The starting design was a 63-residue helical minibinder, modelled against a carrier domain-containing protein from Pseudanabaena. Every effect on binding described here, like every structure, was computed rather than measured.

Target sequence: MWVNQPINPDQFSQRPDLTNDEFLEGLYLSTENEFALAQKTVECCRRQLEKAYQVPTNKFYPNDSFLDIINLPNSDWDMLELVFALEETLGIDIGEEQVPNWTDKEMTLGKWIKEFISRVSQSSRVR

Starting design: SEKEELIAYNEEQAKEYGVTKEEADYVLNHVLKKMRKGRKMEELKFLVRLLLVFIVEEKRRAQ

Predicted structure:
């Protein structure tokens, strides 16, 4: 498992590529239903971060701190963009109770995704 | 105005969630900054509810 490390813009492109499948392995999901939802969620999250920070999707790791990501320079992106992109990708309405608190200093990208999937799986159906 | 609508919505939602005036003012100030960036009213209302949920959840964890 990857350890949490600070994101440095100059070193960001030097990280080994991490595929979506490798990212998914780092979430330790237990069911096929969680896995299918996670595939779409991980892909969406990484694409939104790529759009926001002009960094290839394969450079974002499960153990990256959300606070470190949102503090990357030159970003005008916010978490609402991610939530609305997830609604579109997953074909669901996302309620405010389903969105994990991203301001928690211990929150990583992987933890956020796992918690989000758990909340959605227990309280929403395809609209 | 949109600002007046957002203030009223924030007050209504803060009352429903049972947060303090200080907490409600914190949420409103944050959401008004997003309004200045051109966010749509429906997105701003979602942000109000989201931040109030975060506050309530944080209080529950502290108990």
């Amino acid at each position: 498992m990857w350890v949490n490390q600070p994101i440095n813009p100059d070193q960001f492109s030097q990280r080994p590529d991490l595929t979506n499948d490798e990212f998914l392995e780092g979430l330790y999901l237990s069911t096929e239903n969680e896995f299918a939802l996670a595939q779409k969620t991980v892909e969406c999250c990484r694409r939104q971060l790529e759009k926001a920070y002009q960094v290839p999707t394969n450079k974002f790791y499960p153990n990256d701190s959300f606070l470190d990501i949102i503090n990357l320079p030159n970003s005008d992106w916010d978490m609402l963009e991610l939530v609305f992109a997830l609604e579109e990708t997953l074909g669901i309405d996302i309620g405010e109770e389903q969105v994990p608190n991203w301001t928690d200093k211990e929150m990583t990208l992987g933890k956020w995704i796992k918690e989000f999937i758990s909340r959605v799986s227990q309280s929403s159906r395809v609209r | 105005s949109e600002k007046e609508e957002l203030i009223a919505y924030n007050e209504e939602q803060a009352k429903e969630y049972g947060v303090t005036k200080e907490e409600a003012d914190y949420v409103l100030n944050h959401v008004l900054k997003k309004m200045r960036k051109g966010r749509k009213m429906e997105e701003l209302k979602f942000l109000v509810r989201l931040l109030l949920v975060f506050i309530v959840e944080e209080k529950r964890r502290a108990q």

The binder lay against the target mainly through helix 3. Its E43, F46 and L47 covered the target's helical L80, V83 and F84, while L50, V53 and F54 followed the stretch from E96 into the loop at V99 to W102. Salt bridges joined binder R49 to target E96, and binder E57 to target R119. Outside helix 3, binder K34 and R39 paired with target D78, R39 also reached E81, and Y17 hydrogen-bonded to E96. All target residues mentioned are numbered 76 or higher, so lower numbers always belong to the binder. This design was the first template, the running best against which a mutant was compared.

## Mutant 1: L50->F, V53->T, F54->L

Mutating these helix 3 positions together was predicted to be strongly deleterious. The original side chains had formed a hydrophobic strip against target E96, E97 and V99 to W102, whereas the mutant could not be placed reliably on the target. Reshaping the strip may have spoiled its fit, but no single mutation could be blamed.

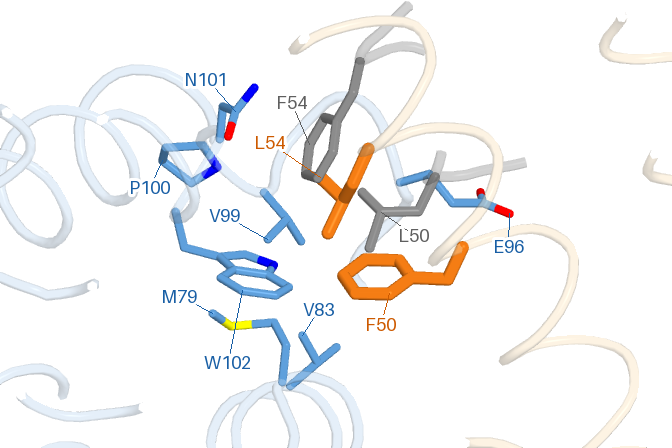
L50->F and F54->L near target E96, V99 and W102, with old side chains gray, new ones orange and target residues blue. Only one of the repeated predictions is pictured each time, with dashes for its possible hydrogen bonds; only those that persist from model to model count as bonds in the text.

## Mutant 2: E57->D

E57->D, late in helix 3, was predicted to be neutral. The shorter acid lost the salt bridge to target R119 and only grazed N101, while binder E58 gained a hydrogen bond to T103. Keeping the negative charge may have been enough, or the new contact may have compensated. The template kept E57.

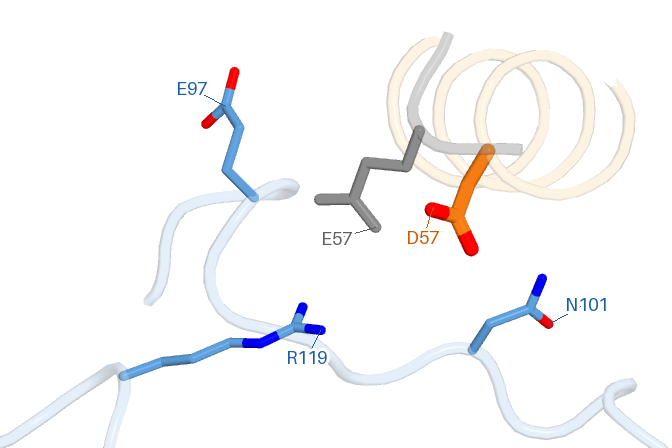
E57->D with target E97, N101 and R119.

## Mutant 3: E43->K, L50->R, F54->H

With this set of helix 3 mutations, predicted binding was weaker. The binder shifted to a different pose, where K43 still touched target F84 and formed salt bridges with E87 and D93. R50 hydrogen-bonded to N101 and touched W102, and H54 lay against T103, but neither retained the contact with V99. The added polar contacts apparently did not repay the lost hydrophobic fit, though the mutations were not separated.

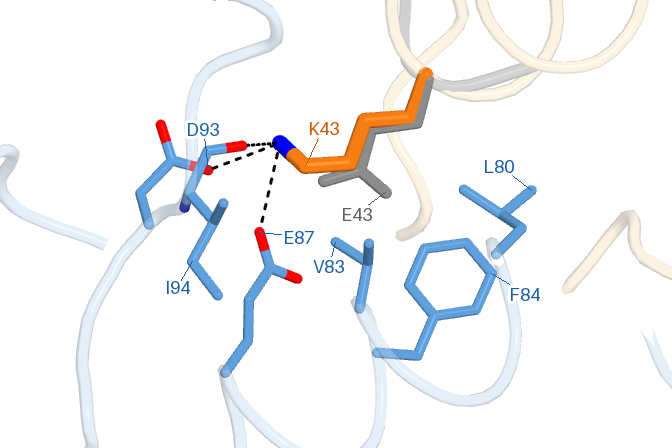
E43->K near target F84, E87 and D93, with the old binder superimposed on the new pose.

## Mutant 4: F46->E

Predicted affinity fell sharply with F46->E in helix 3. The phenyl ring had rested against target L80, V83, G95 and E96; without it, no dependable binding pose emerged. A carboxylate there would probably have to shed water among nonpolar groups, next to another negative charge.

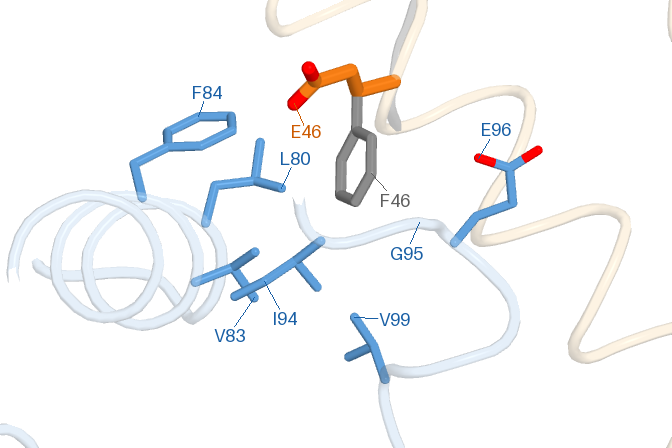
F46->E near target L80, V83, G95 and E96, with the mutant superimposed on the template's pose.

## Mutant 5: F54->N

F54->N in helix 3 was predicted to be beneficial. Phenylalanine had lain across the target loop from V99 to W102, whereas asparagine hydrogen-bonded to N101, T103 and the W102 backbone. Binder L50 also gained contact with M79, and L51 with W102. A small amide seemed to suit the loop's exposed polar groups, and perhaps let the helix settle closer. This mutant became the template.

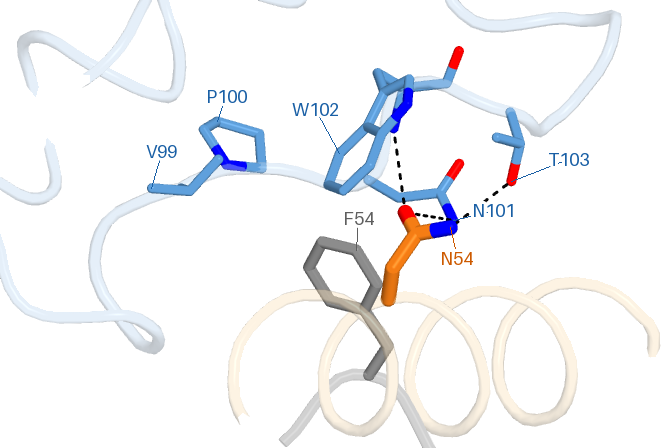
F54->N beside the target loop from V99 to T103.

## Mutant 6: R36->K

Predicted binding was essentially unchanged by R36->K in helix 2. Neither side chain made a lasting contact with the target, and the charge was conserved, so there was probably little to gain or lose. R36 stayed.

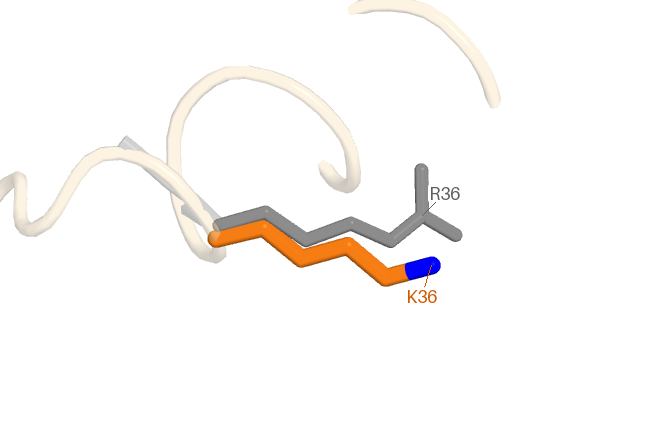
R36->K, with no target residue near enough to be drawn.

## Mutant 7: R49->H

The modelled interface deteriorated greatly with R49->H in helix 3. Histidine still touched target E96, but the salt bridge was gone, as might be expected of a shorter, mostly uncharged side chain. Binder F46 also lost V83, and L50 exchanged M79 and W102 for L80. The arginine's ion pair may therefore have helped position the neighbouring hydrophobic residues.

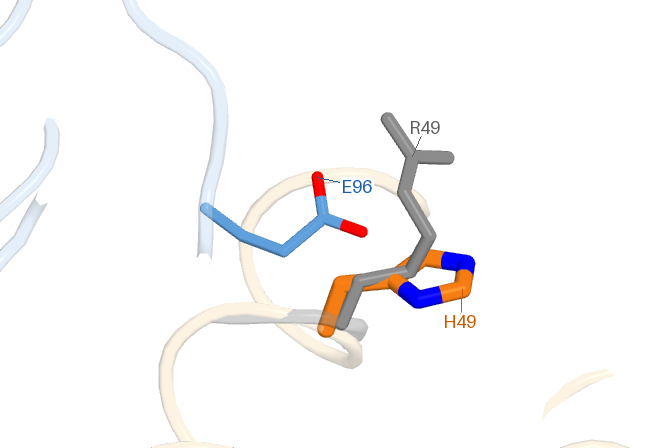
R49->H with target E96.

## Mutant 8: R39->W

R39->W, in the loop before helix 3, was predicted to be deleterious. Arginine had touched target L80 and formed a salt bridge with E81; tryptophan leaned on D78 and L80 without that bridge. Despite new contacts nearby, including a hydrogen bond from binder H30 to D78, the bulky indole seemed a poor substitute at this acidic edge.

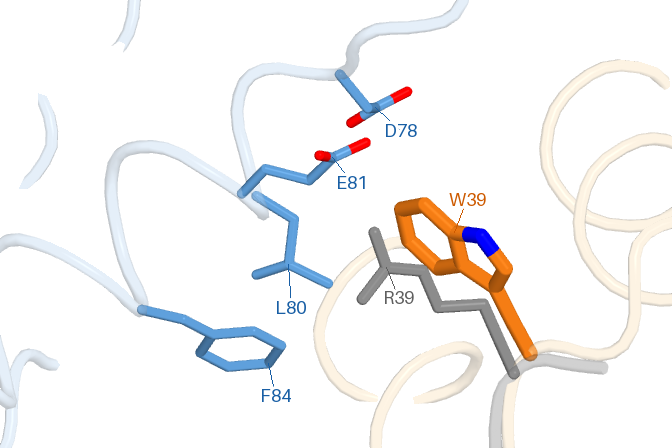
R39->W with target D78, L80, E81 and F84.

## Mutant 9: E57->Y

After E57->Y in helix 3, predicted binding was much weaker. The glutamate's salt bridge to target R119 and hydrogen bond to the N101 backbone gave way to simple contact with N101. Binder N54 also lost its hydrogen bond to the W102 backbone. Unlike aspartate, tyrosine removed the charge and added bulk, which may have disturbed the fit along the loop.

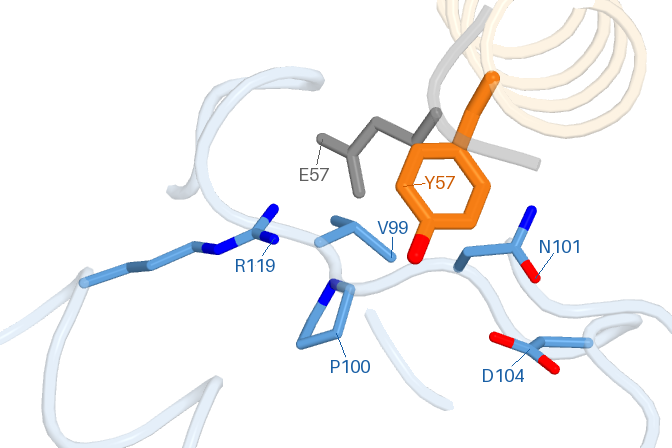
E57->Y near target P100, N101 and R119.

## Mutant 10: R61->K

R61->K, near the end of helix 3, was predicted to be neutral. In this template R61 formed a salt bridge with target D104, and lysine preserved it, although binder E57 lost its hydrogen bond to the N101 backbone. Either cation seemed adequate, and R61 was retained.

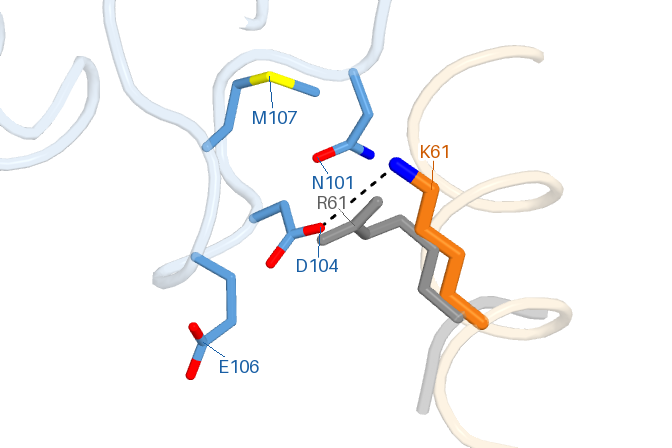
R61->K near target N101, D104 and E106.

## Mutant 11: E57->Q

Predicted affinity fell with E57->Q in helix 3. Glutamine reached target R119, but with a hydrogen bond in place of the salt bridge, and the bond to the N101 backbone disappeared. Since glutamine is nearly the size of glutamate, and the shorter aspartate had been tolerated in the earlier template, negative charge appeared to matter more than length.

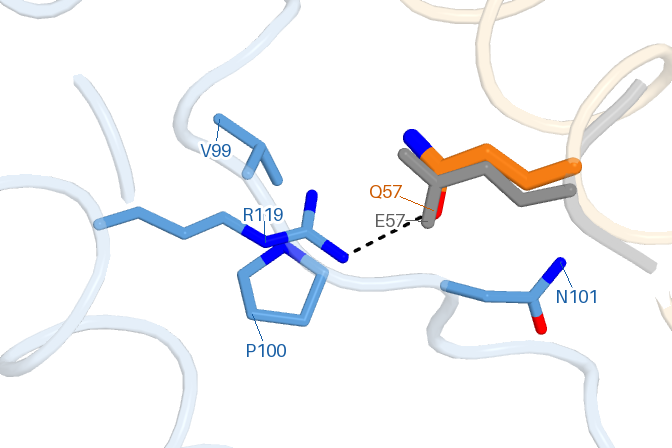
E57->Q near target N101 and R119.

## Mutant 12: L50->I

The modelled interface improved with L50->I in helix 3. Isoleucine kept target E96, V99 and W102 and gave up M79. Elsewhere, binder F46 gained F84, and K37 engaged the D76 backbone and took over the salt bridge to D78 from K34. N54 lost its hydrogen bonds to N101, which were evidently dispensable. The beta-branched side chain may have seated the helix slightly differently, though its own contacts did not explain the gain. I50 was carried into the template.

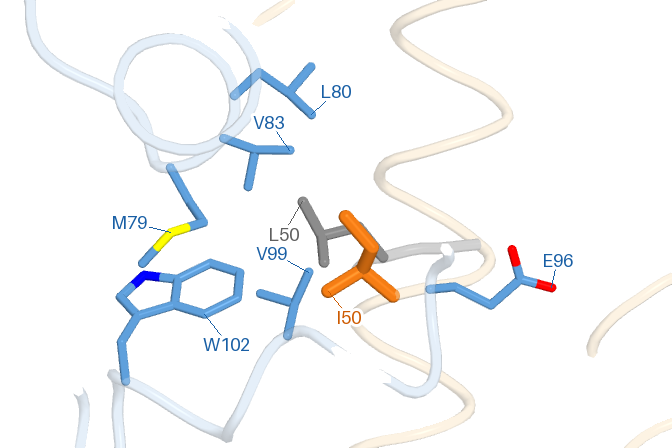
L50->I among target M79, E96, V99 and W102.

## Mutant 13: F46->W

F46->W in helix 3 was predicted to be highly deleterious. Tryptophan kept all the phenylalanine's partners on the target, added I94 and hydrogen-bonded to E96, so the local contacts did not account for the result. Farther along, however, binder E57 lost its salt bridge to R119. The larger ring may have displaced the helix, and a longer list of contacts did not mean a better design.

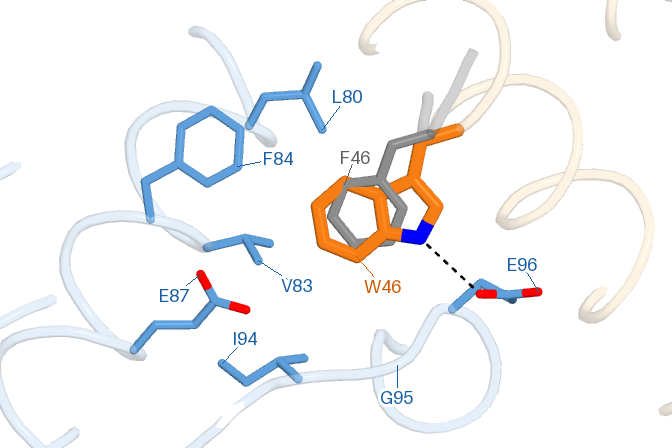
F46->W among target L80, V83, F84, I94 and E96.

## Mutant 14: K34->V, R39->Y, E58->N

Predicted affinity rose with these mutations in helix 2, the following loop and helix 3, respectively. V34 touched target D78, as lysine had. Y39 traded salt bridges with D78 and E81 for a hydrogen bond to D78 and contact with D78, L80 and F84, while binder K37 switched a salt bridge from D76 to E81. N58 only brushed N101, losing a hydrogen bond but removing a negative charge close to D104.

Tyrosine may have suited this boundary between acidic and hydrophobic surface better than tryptophan, and relief of repulsion may also have helped. No mutation was isolated, and all three entered the template.

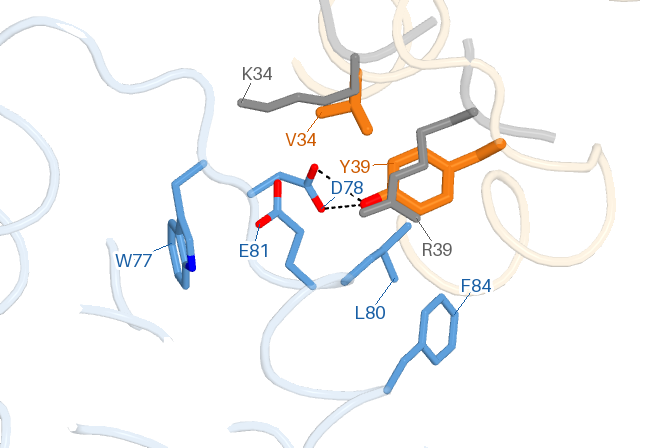
R39->Y and K34->V near target D78, L80, E81 and F84.

## Mutant 15: K37->H

K37->H in helix 2 left predicted affinity about level. Lysine's salt bridges to target D78 and E81 were replaced by hydrogen bonds to D76 and D78, and binder R36 gained a salt bridge to D76. This acidic patch seemed to accept more than one arrangement of polar partners. The template kept K37.

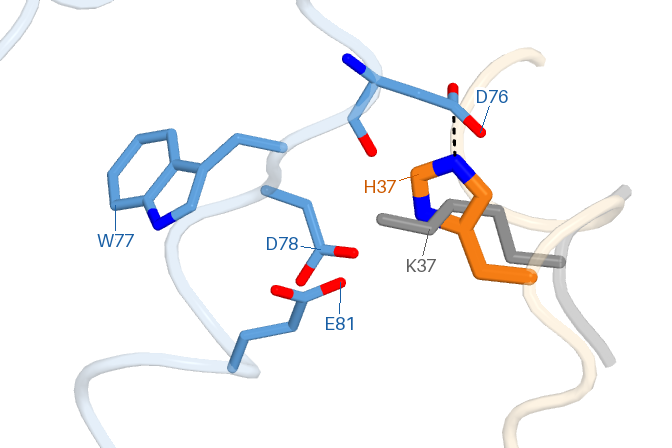
K37->H with target D76, D78 and E81.

## Mutant 16: F46->L, R49->Q, E57->G

Predicted binding was far weaker with this combination in helix 3. L46 kept target L80 and E96 but lost V83, F84 and G95. Q49 touched E96 without a salt bridge, and G57 had no side chain to pair with R119. The losses echoed earlier single mutants at these positions, but their shares could not be apportioned.

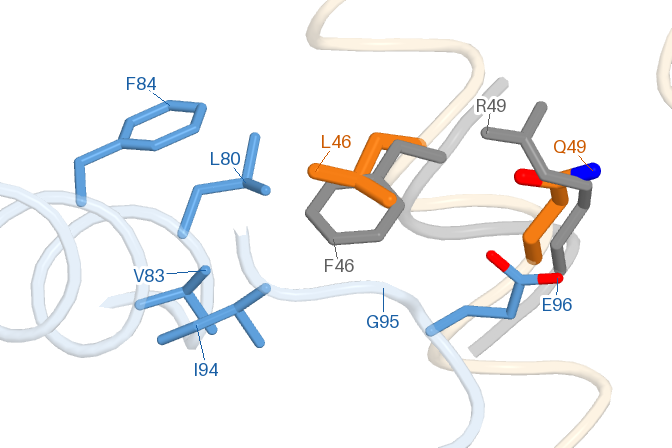
F46->L and R49->Q near target L80, V83, F84 and E96.

## Mutant 17: F46->H, I50->H, V53->N

Together, these helix 3 mutations were predicted to be severely deleterious. The template's side chains had covered the target from L80, V83 and F84 across E96 to V99 and W102, and the mutant found no convincing pose. Making this whole face polar probably removed the hydrophobic surface that anchored it.

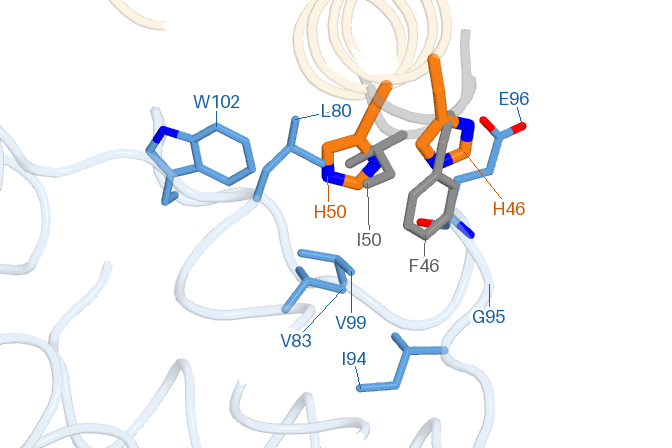
F46->H and I50->H near target L80, V83, E96, V99 and W102.

## Mutant 18: L51->F

L51->F in helix 3 was predicted to be neutral. Both side chains rested against target W102, and the aromatic ring found no further partner, suggesting that leucine already supplied the useful nonpolar contact. L51 was kept.

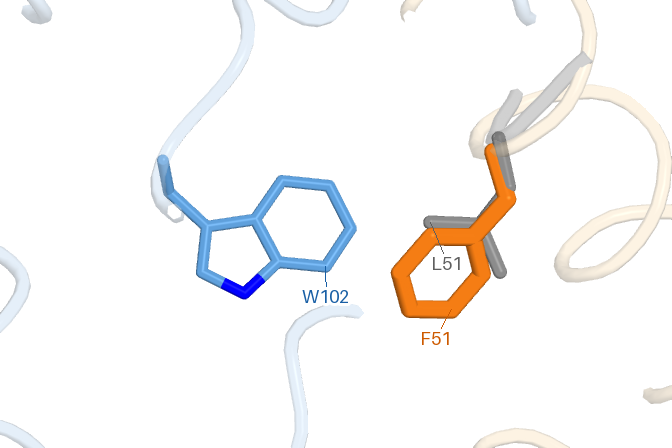
L51->F with target W102.

## The final design

The best design was mutant 14, carrying K34->V, R39->Y, L50->I, F54->N and E58->N. Its predicted binding was far stronger than that of the starting design, and its interface was modelled with confidence.

Final sequence: SEKEELIAYNEEQAKEYGVTKEEADYVLNHVLKVMRKGYKMEELKFLVRILLVNIVENKRRAQ

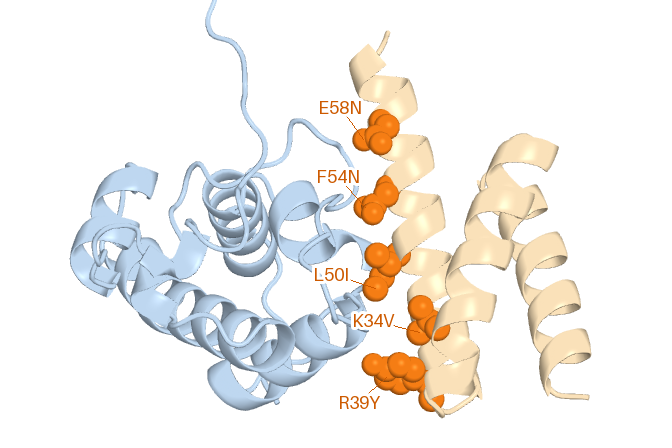
The whole final complex, with the target pale blue, the binder pale orange and side chains that differ from the start as orange spheres.

The predictions favored a hydrophobic centre of well-matched size on helix 3: phenylalanine at binder position 46 against target L80, V83 and F84, isoleucine at 50 against V99 and W102, and leucine or phenylalanine at 51 beside W102. Around it they favored arginine at 49 for target E96, an acid at 57 near R119, and asparagine at 54, which in the final model hydrogen-bonded to the V99 backbone. At the target's acidic D76, D78 and E81, lysine or histidine served at 37, and Y39 was favored in combination with V34 and N58.

The predictions disfavored a charged or larger residue at 46, tryptophan at 39, loss of the charge at 49 or 57, and polar substitutions across the hydrophobic centre, even when a change brought extra contacts.